# Side-chain swaps in a minibinder against a DUF2442 protein

## The starting design

The starting design was a helical minibinder of 63 residues, set against a DUF2442 domain-containing protein from Bacteroidales.

Target sequence: MEMNIIKVWVDDEFVNIQDDKGQVWQERIADYPRLRYATKAQRDDFEYDNLGIHWEKLDEDLSFEGFVRNRPEQTNQLAQVFKRFPMINVSMLARHMGIPQSVFASYLCGLKKPSEKRKKEIEKALQELGDELSSVTLV

Starting binder: SALRFAYRFAKLWAHRNGLLTSLFSELDTPEQGIEVVRRAKEQGMTAREAFYSVLEDIDAARQ

Here is the predicted structure of the unmutated complex.
Amino acid sequence: MEMNIIKVWVDDEFVNIQDDKGQVWQERIADYPRLRYATKAQRDDFEYDNLGIHWEKLDEDLSFEGFVRNRPEQTNQLAQVFKRFPMINVSMLARHMGIPQSVFASYLCGLKKPSEKRKKEIEKALQELGDELSSVTLV
Amino acid sequence: SALRFAYRFAKLWAHRNGLLTSLFSELDTPEQGIEVVRRAKEQGMTAREAFYSVLEDIDAARQ
Repeated sequence: MEMNIIKVWVDDEFVNIQDDKGQVWQERIADYPRLRYATKAQRDDFEYDNLGIHWEKLDEDLSFEGFVRNRPEQTNQLAQVFKRFPMINVSMLARHMGIPQSVFASYLCGLKKPSEKRKKEIEKALQELGDELSSVTLV
Repeated sequence: SALRFAYRFAKLWAHRNGLLTSLFSELDTPEQGIEVVRRAKEQGMTAREAFYSVLEDIDAARQ
């Protein structure tokens, strides 16, 4: 392994690692549902070794080398929408629209591009959800 | 157990290969995550190609 990680810590937004040269690398907690929906105490309950970080009770594992890898979905416009709204279950939205989850997931990772028609269908579904949410009242 | 170790490896492998482990929540079982790794290595697929091939099989089985 080319990296020598000497420090690992989790704050409210990031999982952080620091190498022996002082470089810090981060993973956003919101990108990992098993961390995002965990409590602070659960996110702090980790161990790490020479390969990566392990949250045994959350069943999540992140490799140190993965912290520095390029992920095309992080620059993908559609993927960024769902990062902004992590409360939206992507699989359930795809199901609501009648799109197979595999097709929808392929858009988010950049393996396939949605057609212009498909983009409009996705936009419409999101706008309809927003309209319904804006009409919610609690008595 | 051997399944738990293999699945941990699959998540580390996915993250190391630039595939968000959050995509593994689209899978129904740990065995499907292990299958992603097997396909990538044995069939010469990228991590993304292998992941989506497994996801396609899951969708087909649900029809």

All structures and binding effects described here were computed, not measured in a laboratory.

Binder helix 1 lay along an acidic surface, where R4, R8, K11 and R16 formed salt bridges with target E56, D59, D61 and E65. On the same helix, L12 packed against target H54 and L62, and H15 hydrogen-bonded to target E27, Y32, S63 and R71. Helix 2 touched target P33, E60 and S91, while helix 4 rested on target S102, S106, C109 and L111.

Each trial began from the best design so far, and its swaps were kept only if they improved on it.

## Trial 1: E26F

E26F, in binder helix 2, scored far below the starting design. The glutamate had hydrogen-bonded to target S91, which a phenylalanine side chain cannot do. The variant could not be placed reliably on the target, so the cause remained uncertain.

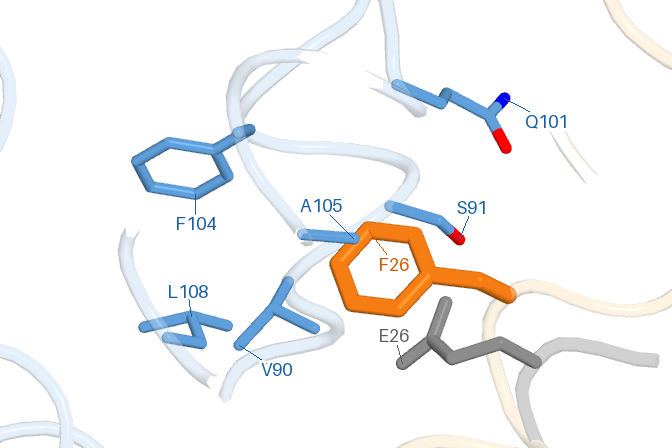
E26F near target V90, S91 and Q101, with the old side chain gray, the new one orange and target residues blue. Throughout, dashed lines are the polar contacts of just the one model drawn; a bond that most other predictions lack is treated as absent in the text.

## Trial 2: S22F and Y52F

S22F and Y52F together were favored by the calculation, and both were kept. In helix 2, serine had touched only target P33, whereas phenylalanine also reached F82, K83 and L108. In helix 4, F52 retained the tyrosine's packing on target S106 and L111 and added S102, A105 and C109. Broader nonpolar contact probably helped, though neither swap could be credited alone.

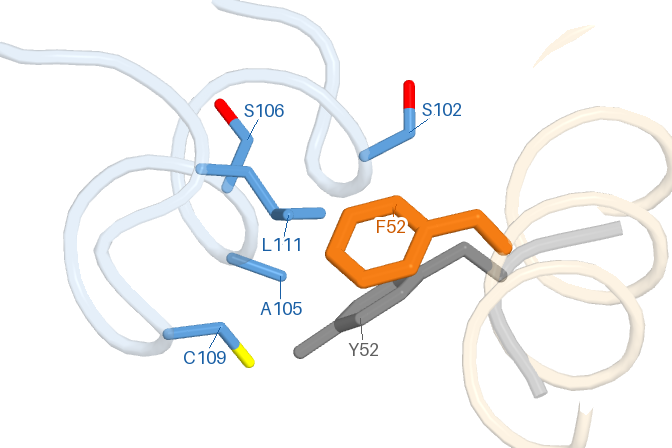
Y52F among target S102, A105, S106, C109 and L111.

## Trial 3: F52H

With F52H the modelled interaction got stronger, and histidine was carried forward. It packed less widely than phenylalanine, on target S102 and L111, but hydrogen-bonded to the S102 backbone. Binder T21, R48 and D59 also gained hydrogen bonds. A compact, polar ring may suit this mixed surface of serine and leucine.

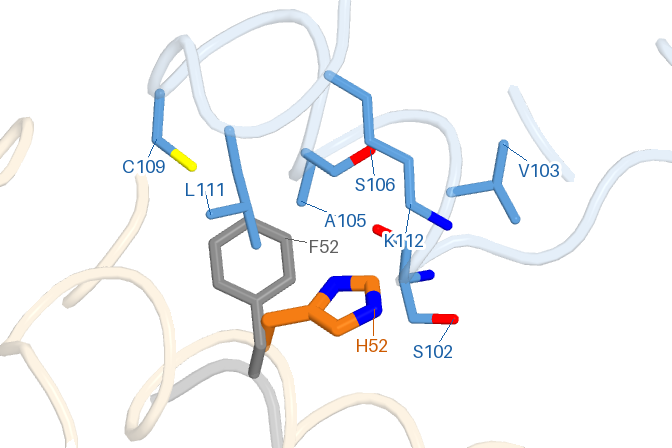
F52H beside target S102, S106 and L111.

## Trial 4: L20F and E56D

The pairing of L20F and E56D was inferior by the score. Binder loop residue 20 left target L108 for P72, E73 and A79. In helix 4, D56 hydrogen-bonded to target S102, which the glutamate had only grazed, while binder T21 lost its bond to target E60. Either swap could have been responsible.

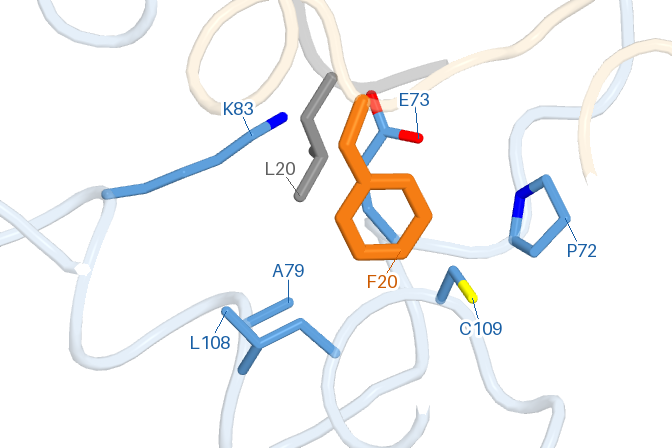
L20F with target P72, E73, A79 and L108.

## Trial 5: H15N and R62L

H15N with R62L was predicted to be highly deleterious. Binder H15 had combined hydrogen bonds to target E27, Y32 and S63 with packing that included L62, G66 and F67. In helix 4, R62 had sat near the like-charged target R95. No dependable complex emerged. Loss of the histidine seemed the likelier cause, but this pair could not establish it.

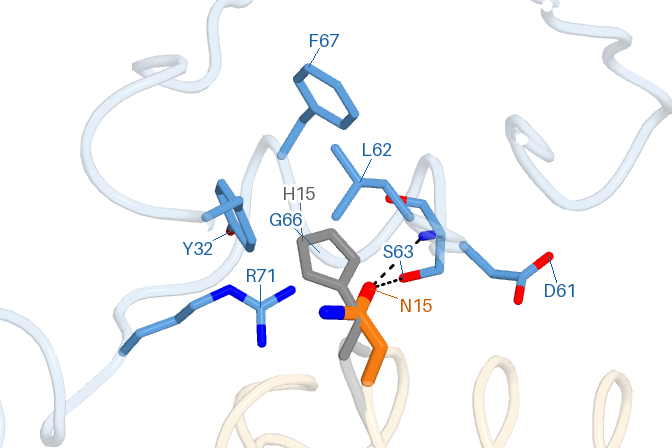
H15N amid target Y32, L62, S63, G66 and F67.

## Trial 6: H15Q

H15Q alone scored far below the best design so far, again without a trustworthy placement. Glutamine can donate and accept hydrogen bonds, so polarity was apparently insufficient. The site around target Y32, S63 and F67 probably depended on histidine's flat ring to pack and to orient those bonds.

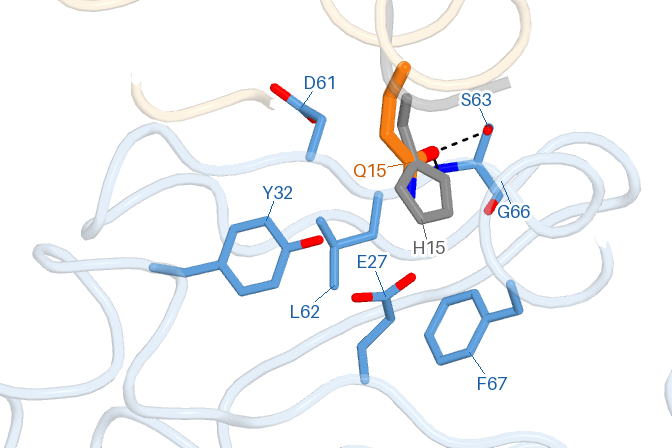
H15Q with target E27, Y32, S63 and F67.

## Trial 7: K11R

The calculation disfavored K11R, in helix 1. Arginine preserved the salt bridges to target D59 and D61, adding packing and a hydrogen bond to the D59 backbone. However, it lay near the positive target R34, and binder L12 lost touch with target L51. These changes may have offset the added contacts, but were not a clear explanation.

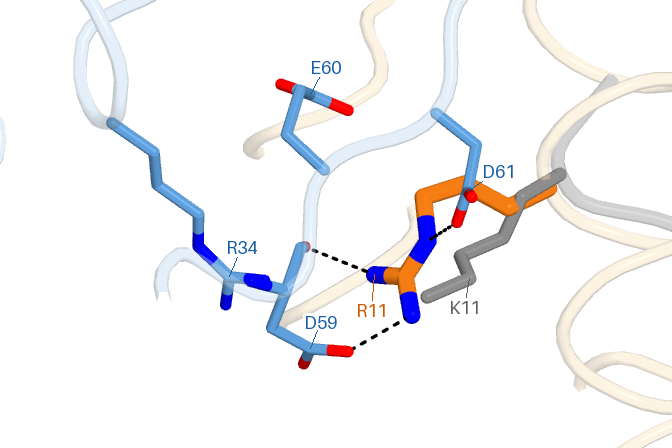
K11R near target R34, D59, E60 and D61.

## Trial 8: L23S and L55H

The modelled interaction got weaker with L23S and L55H. In helix 2, leucine had covered target V90, A105 and L108, whereas serine merely brushed P33. In helix 4, H55 kept the same partners, target Q101 and S102. Lost hydrophobic packing at binder position 23 was a plausible cause, although it was not isolated.

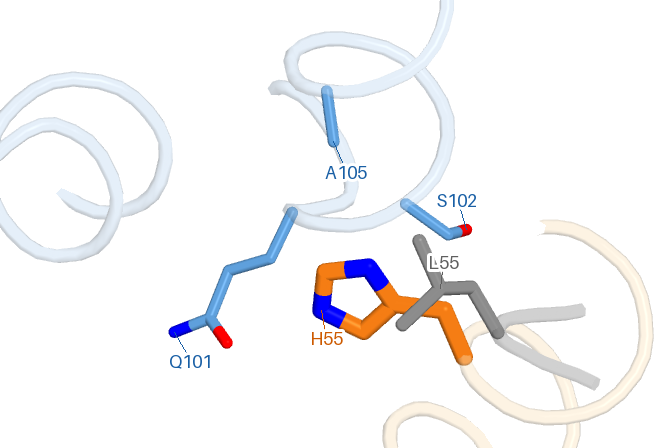
L55H against target Q101, S102 and A105.

## Trial 9: H52E

H52E scored below the best design so far. Glutamate hydrogen-bonded to target S106 and formed a salt bridge with K112, but gave up histidine's contacts with S102. Binder R8 also lost its salt bridge to target E56. The new charge pair may have been poor compensation for a ring seated on target S102.

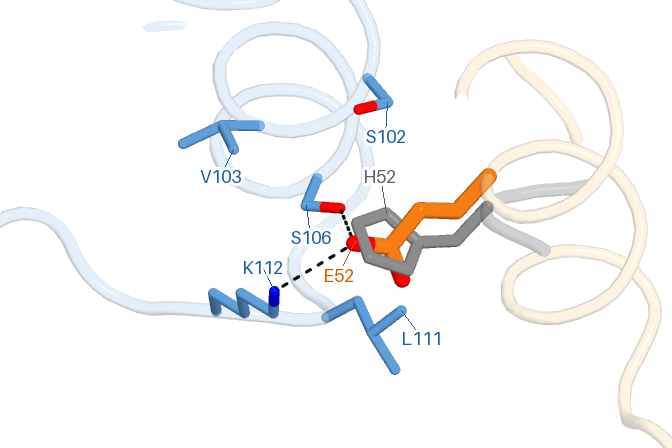
H52E beside target S102, S106, L111 and K112.

## Trial 10: H15K and I58F

H15K plus I58F was heavily disfavored by the calculation, which found no convincing arrangement of the complex. Binder I58, in helix 4, had scarcely reached target Q101. A cost from its bulkier replacement could not be excluded, but the result fitted the earlier evidence that binder position 15 needed histidine.

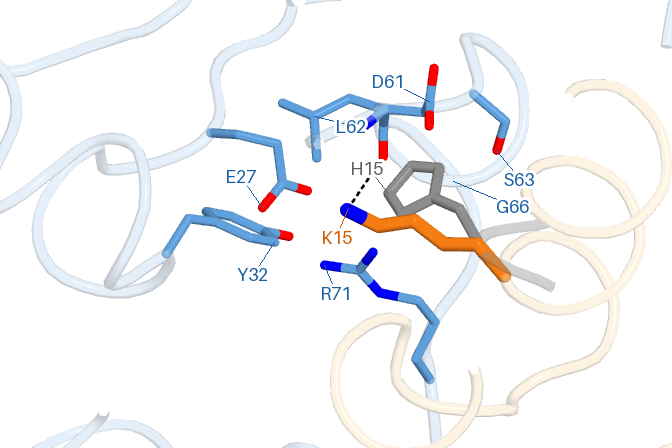
H15K among target E27, Y32, S63 and R71.

## Trial 11: D59F

D59F, in helix 4, was predicted to be neutral and was not kept. Aspartate had hydrogen-bonded to target Q101 and S102, while phenylalanine instead packed against S91, Q101 and A105. Polar bonds were apparently exchanged for packing of similar value.

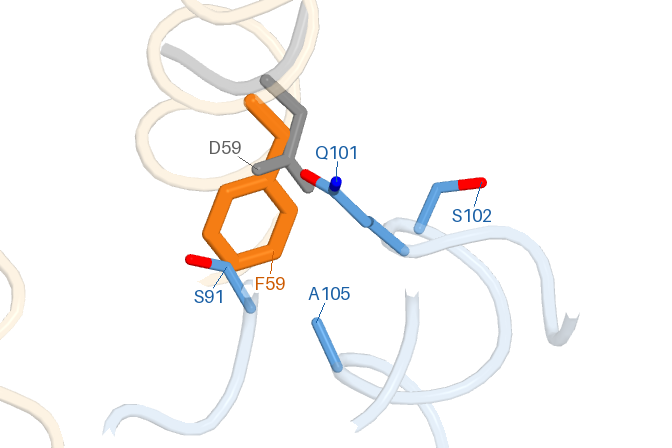
D59F near target S91, Q101, S102 and A105, with the old binder laid onto the new pose.

## Trial 12: Y7K and F22D

Y7K combined with F22D was inferior by the score. In helix 1, residue 7 only skimmed target D59 in either form. Binder D22 formed a salt bridge with target R34, but sat near the negative E60 and abandoned the packing on P33, F82 and K83. The larger contact change suggested position 22 as the cause, without proving it.

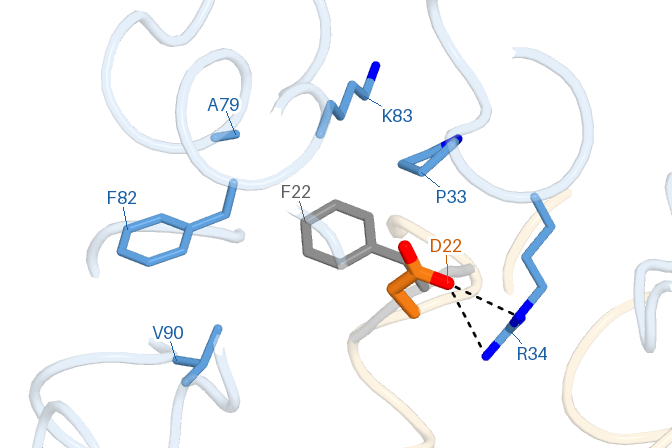
F22D with target P33, R34, F82 and K83.

## Trial 13: L20D

L20D scored above the best design so far and was retained. This loop residue traded packing on target L108 for a salt bridge with K83, while binder L23 gained target C109 and lost V90 and A105. A short acid beside the target lysine seemed to serve this loop better than a hydrophobic side chain.

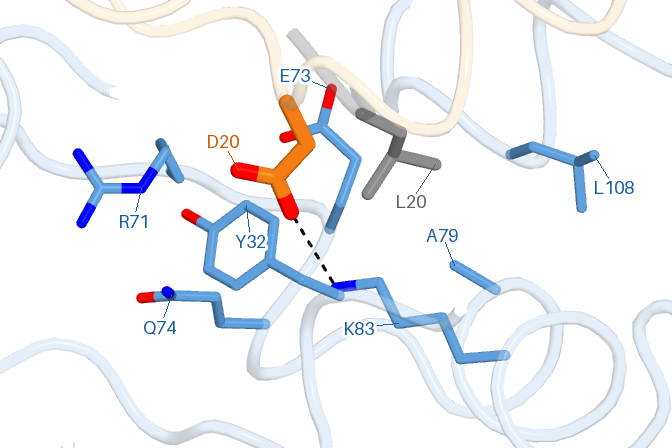
L20D near target E73, K83 and L108.

## Trial 14: F22W

F22W left the modelled interaction about unchanged, so phenylalanine stayed. Tryptophan kept the packing on target P33 and K83 and extended it to A79, F82 and L108. The patch appeared to accommodate a larger aromatic ring without rewarding it.

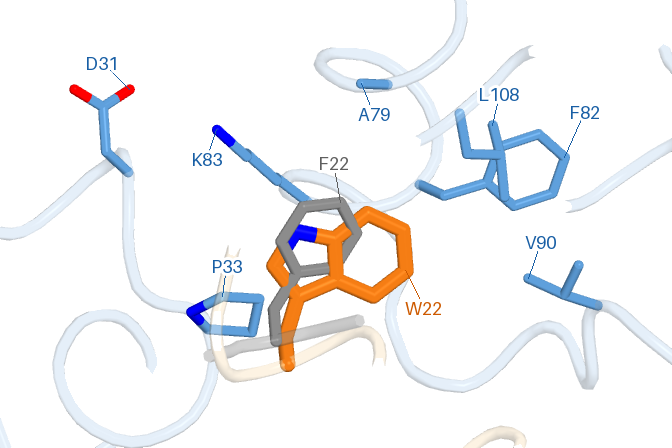
F22W against target P33, A79, F82, K83 and L108.

## Trial 15: F22L

With F22L the modelled interaction got much weaker. Leucine still lay against target P33 and K83, and also touched F82, although binder E26 lost its backbone hydrogen bond to target Q101. The contacts did not explain so large a drop. Given the tolerance for tryptophan, a flat aromatic face may have mattered more than hydrophobicity alone.

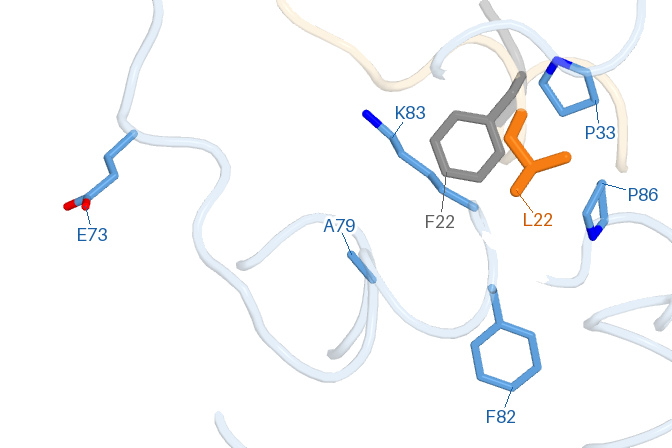
F22L beside target P33, F82 and K83.

## Trial 16: L27F and V54K

L27F and V54K were jointly predicted to be beneficial, and both were carried forward. Neither loop residue 27 nor helix 4 residue 54 made lasting contact with the target, before or after. Elsewhere, binder F51 gained packing on target C109, and binder E56 on target S102. The swaps may have adjusted how helix 4 sat, but their separate contributions were unknown.

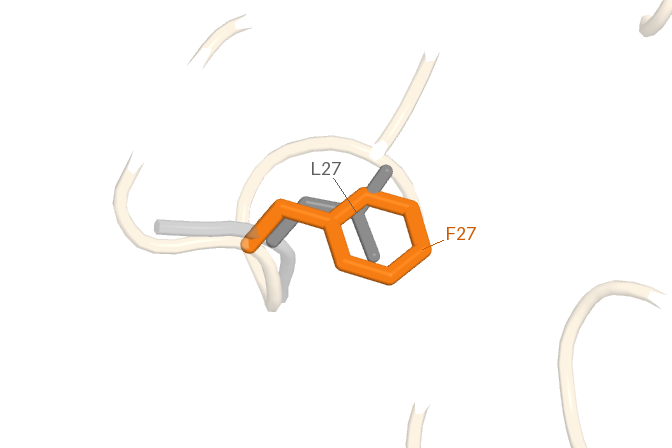
L27F, with no target residue close enough to be drawn.

## Trial 17: R4K and H52F

R4K with H52F scored below the best design so far. In helix 1, lysine hardly reached target E56, losing arginine's salt bridge. Binder F52 added target A105 and C109 to the histidine's packing partners. Both swaps may have contributed, since trial 3 had already favored histidine, although its bond to the target S102 backbone was no longer seen in the best design so far.

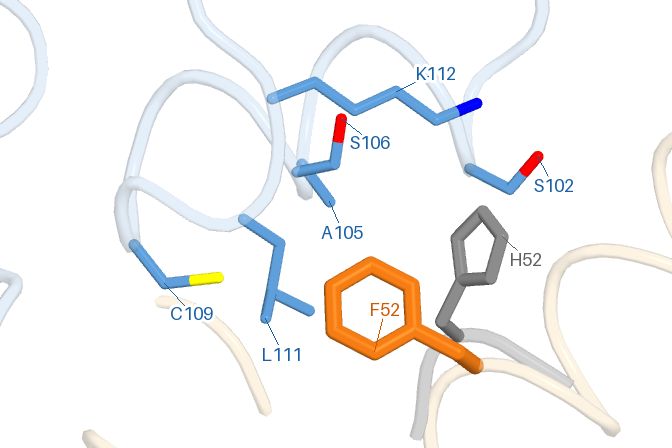
H52F among target S102, A105, S106, C109 and L111.

## Trial 18: R8K and L55V

R8K and L55V together were predicted to be deleterious. In helix 1, lysine still touched target D61 but lost the salt bridge to it and the packing on H54. Binder V55 kept target Q101 and S102 and added A105, while binder H52 lost target S102. Arginine's longer reach and flat charged group may have been missed, though the valine could also have played a part.

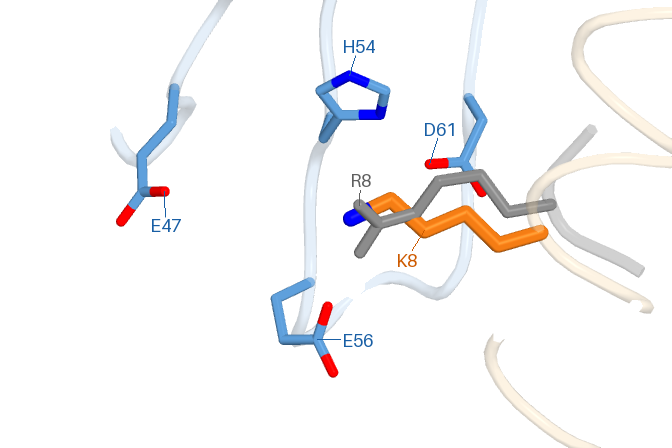
R8K near target H54, E56 and D61.

## Trial 19: E26K

E26K was far inferior by the score. Glutamate had packed on target V90 and hydrogen-bonded to Q101 through both its side chain and its backbone. Lysine made only glancing contact with target P86. Together with E26F, this suggested that helix 2 relied on a hydrogen-bond acceptor here.

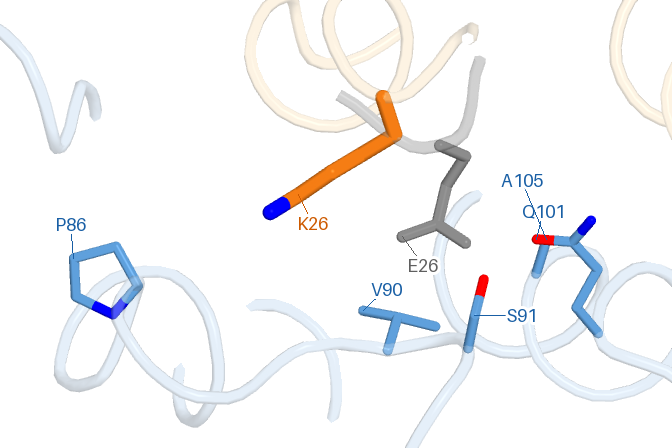
E26K with target P86, V90, S91 and Q101.

## The final design

The overall best design came from trial 16 and scored far above the start. It differed from the starting binder by L20D, S22F, L27F, Y52H and V54K, and its interface was predicted with confidence.

Final binder: SALRFAYRFAKLWAHRNGLDTFLFSEFDTPEQGIEVVRRAKEQGMTAREAFHSKLEDIDAARQ

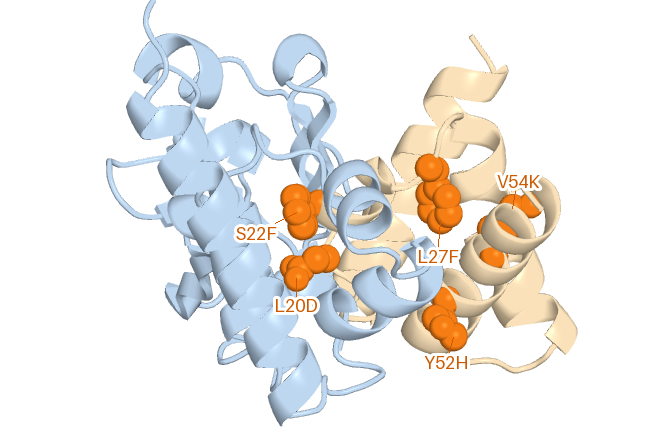
The whole final complex, with the target pale blue, the binder pale orange and side chains that differ from the start as orange spheres.

## What this target wants from a binder

On binder helix 1, the predictions favored histidine at position 15, where it both packed and hydrogen-bonded around target E27, Y32, S63 and F67. Every variant lacking it scored far lower. Nearby, binder L12 supplied packing, and R4, R8, K11 and R16 paired with the target's acids. Preserving charge was not enough: K11R was disfavored, as were the pairs containing R4K or R8K.

In the following loop and helix 2, the predictions favored aspartate at 20 facing target K83, an aromatic ring at 22 over target P33, F82 and K83, and glutamate at 26 beside target Q101. Leucine at binder position 23 probably helped too. The clearest things to avoid were leucine at 22 and phenylalanine or lysine at 26.

On helix 4, the calculation preferred histidine at 52, against target S102, S106 and L111, to phenylalanine or glutamate. Binder position 59 accepted either aspartate or phenylalanine, and the F27 and K54 pair was favored despite lying off the interface. Across the site, the predictions rewarded a match of shape and polarity more consistently than they rewarded extra contact.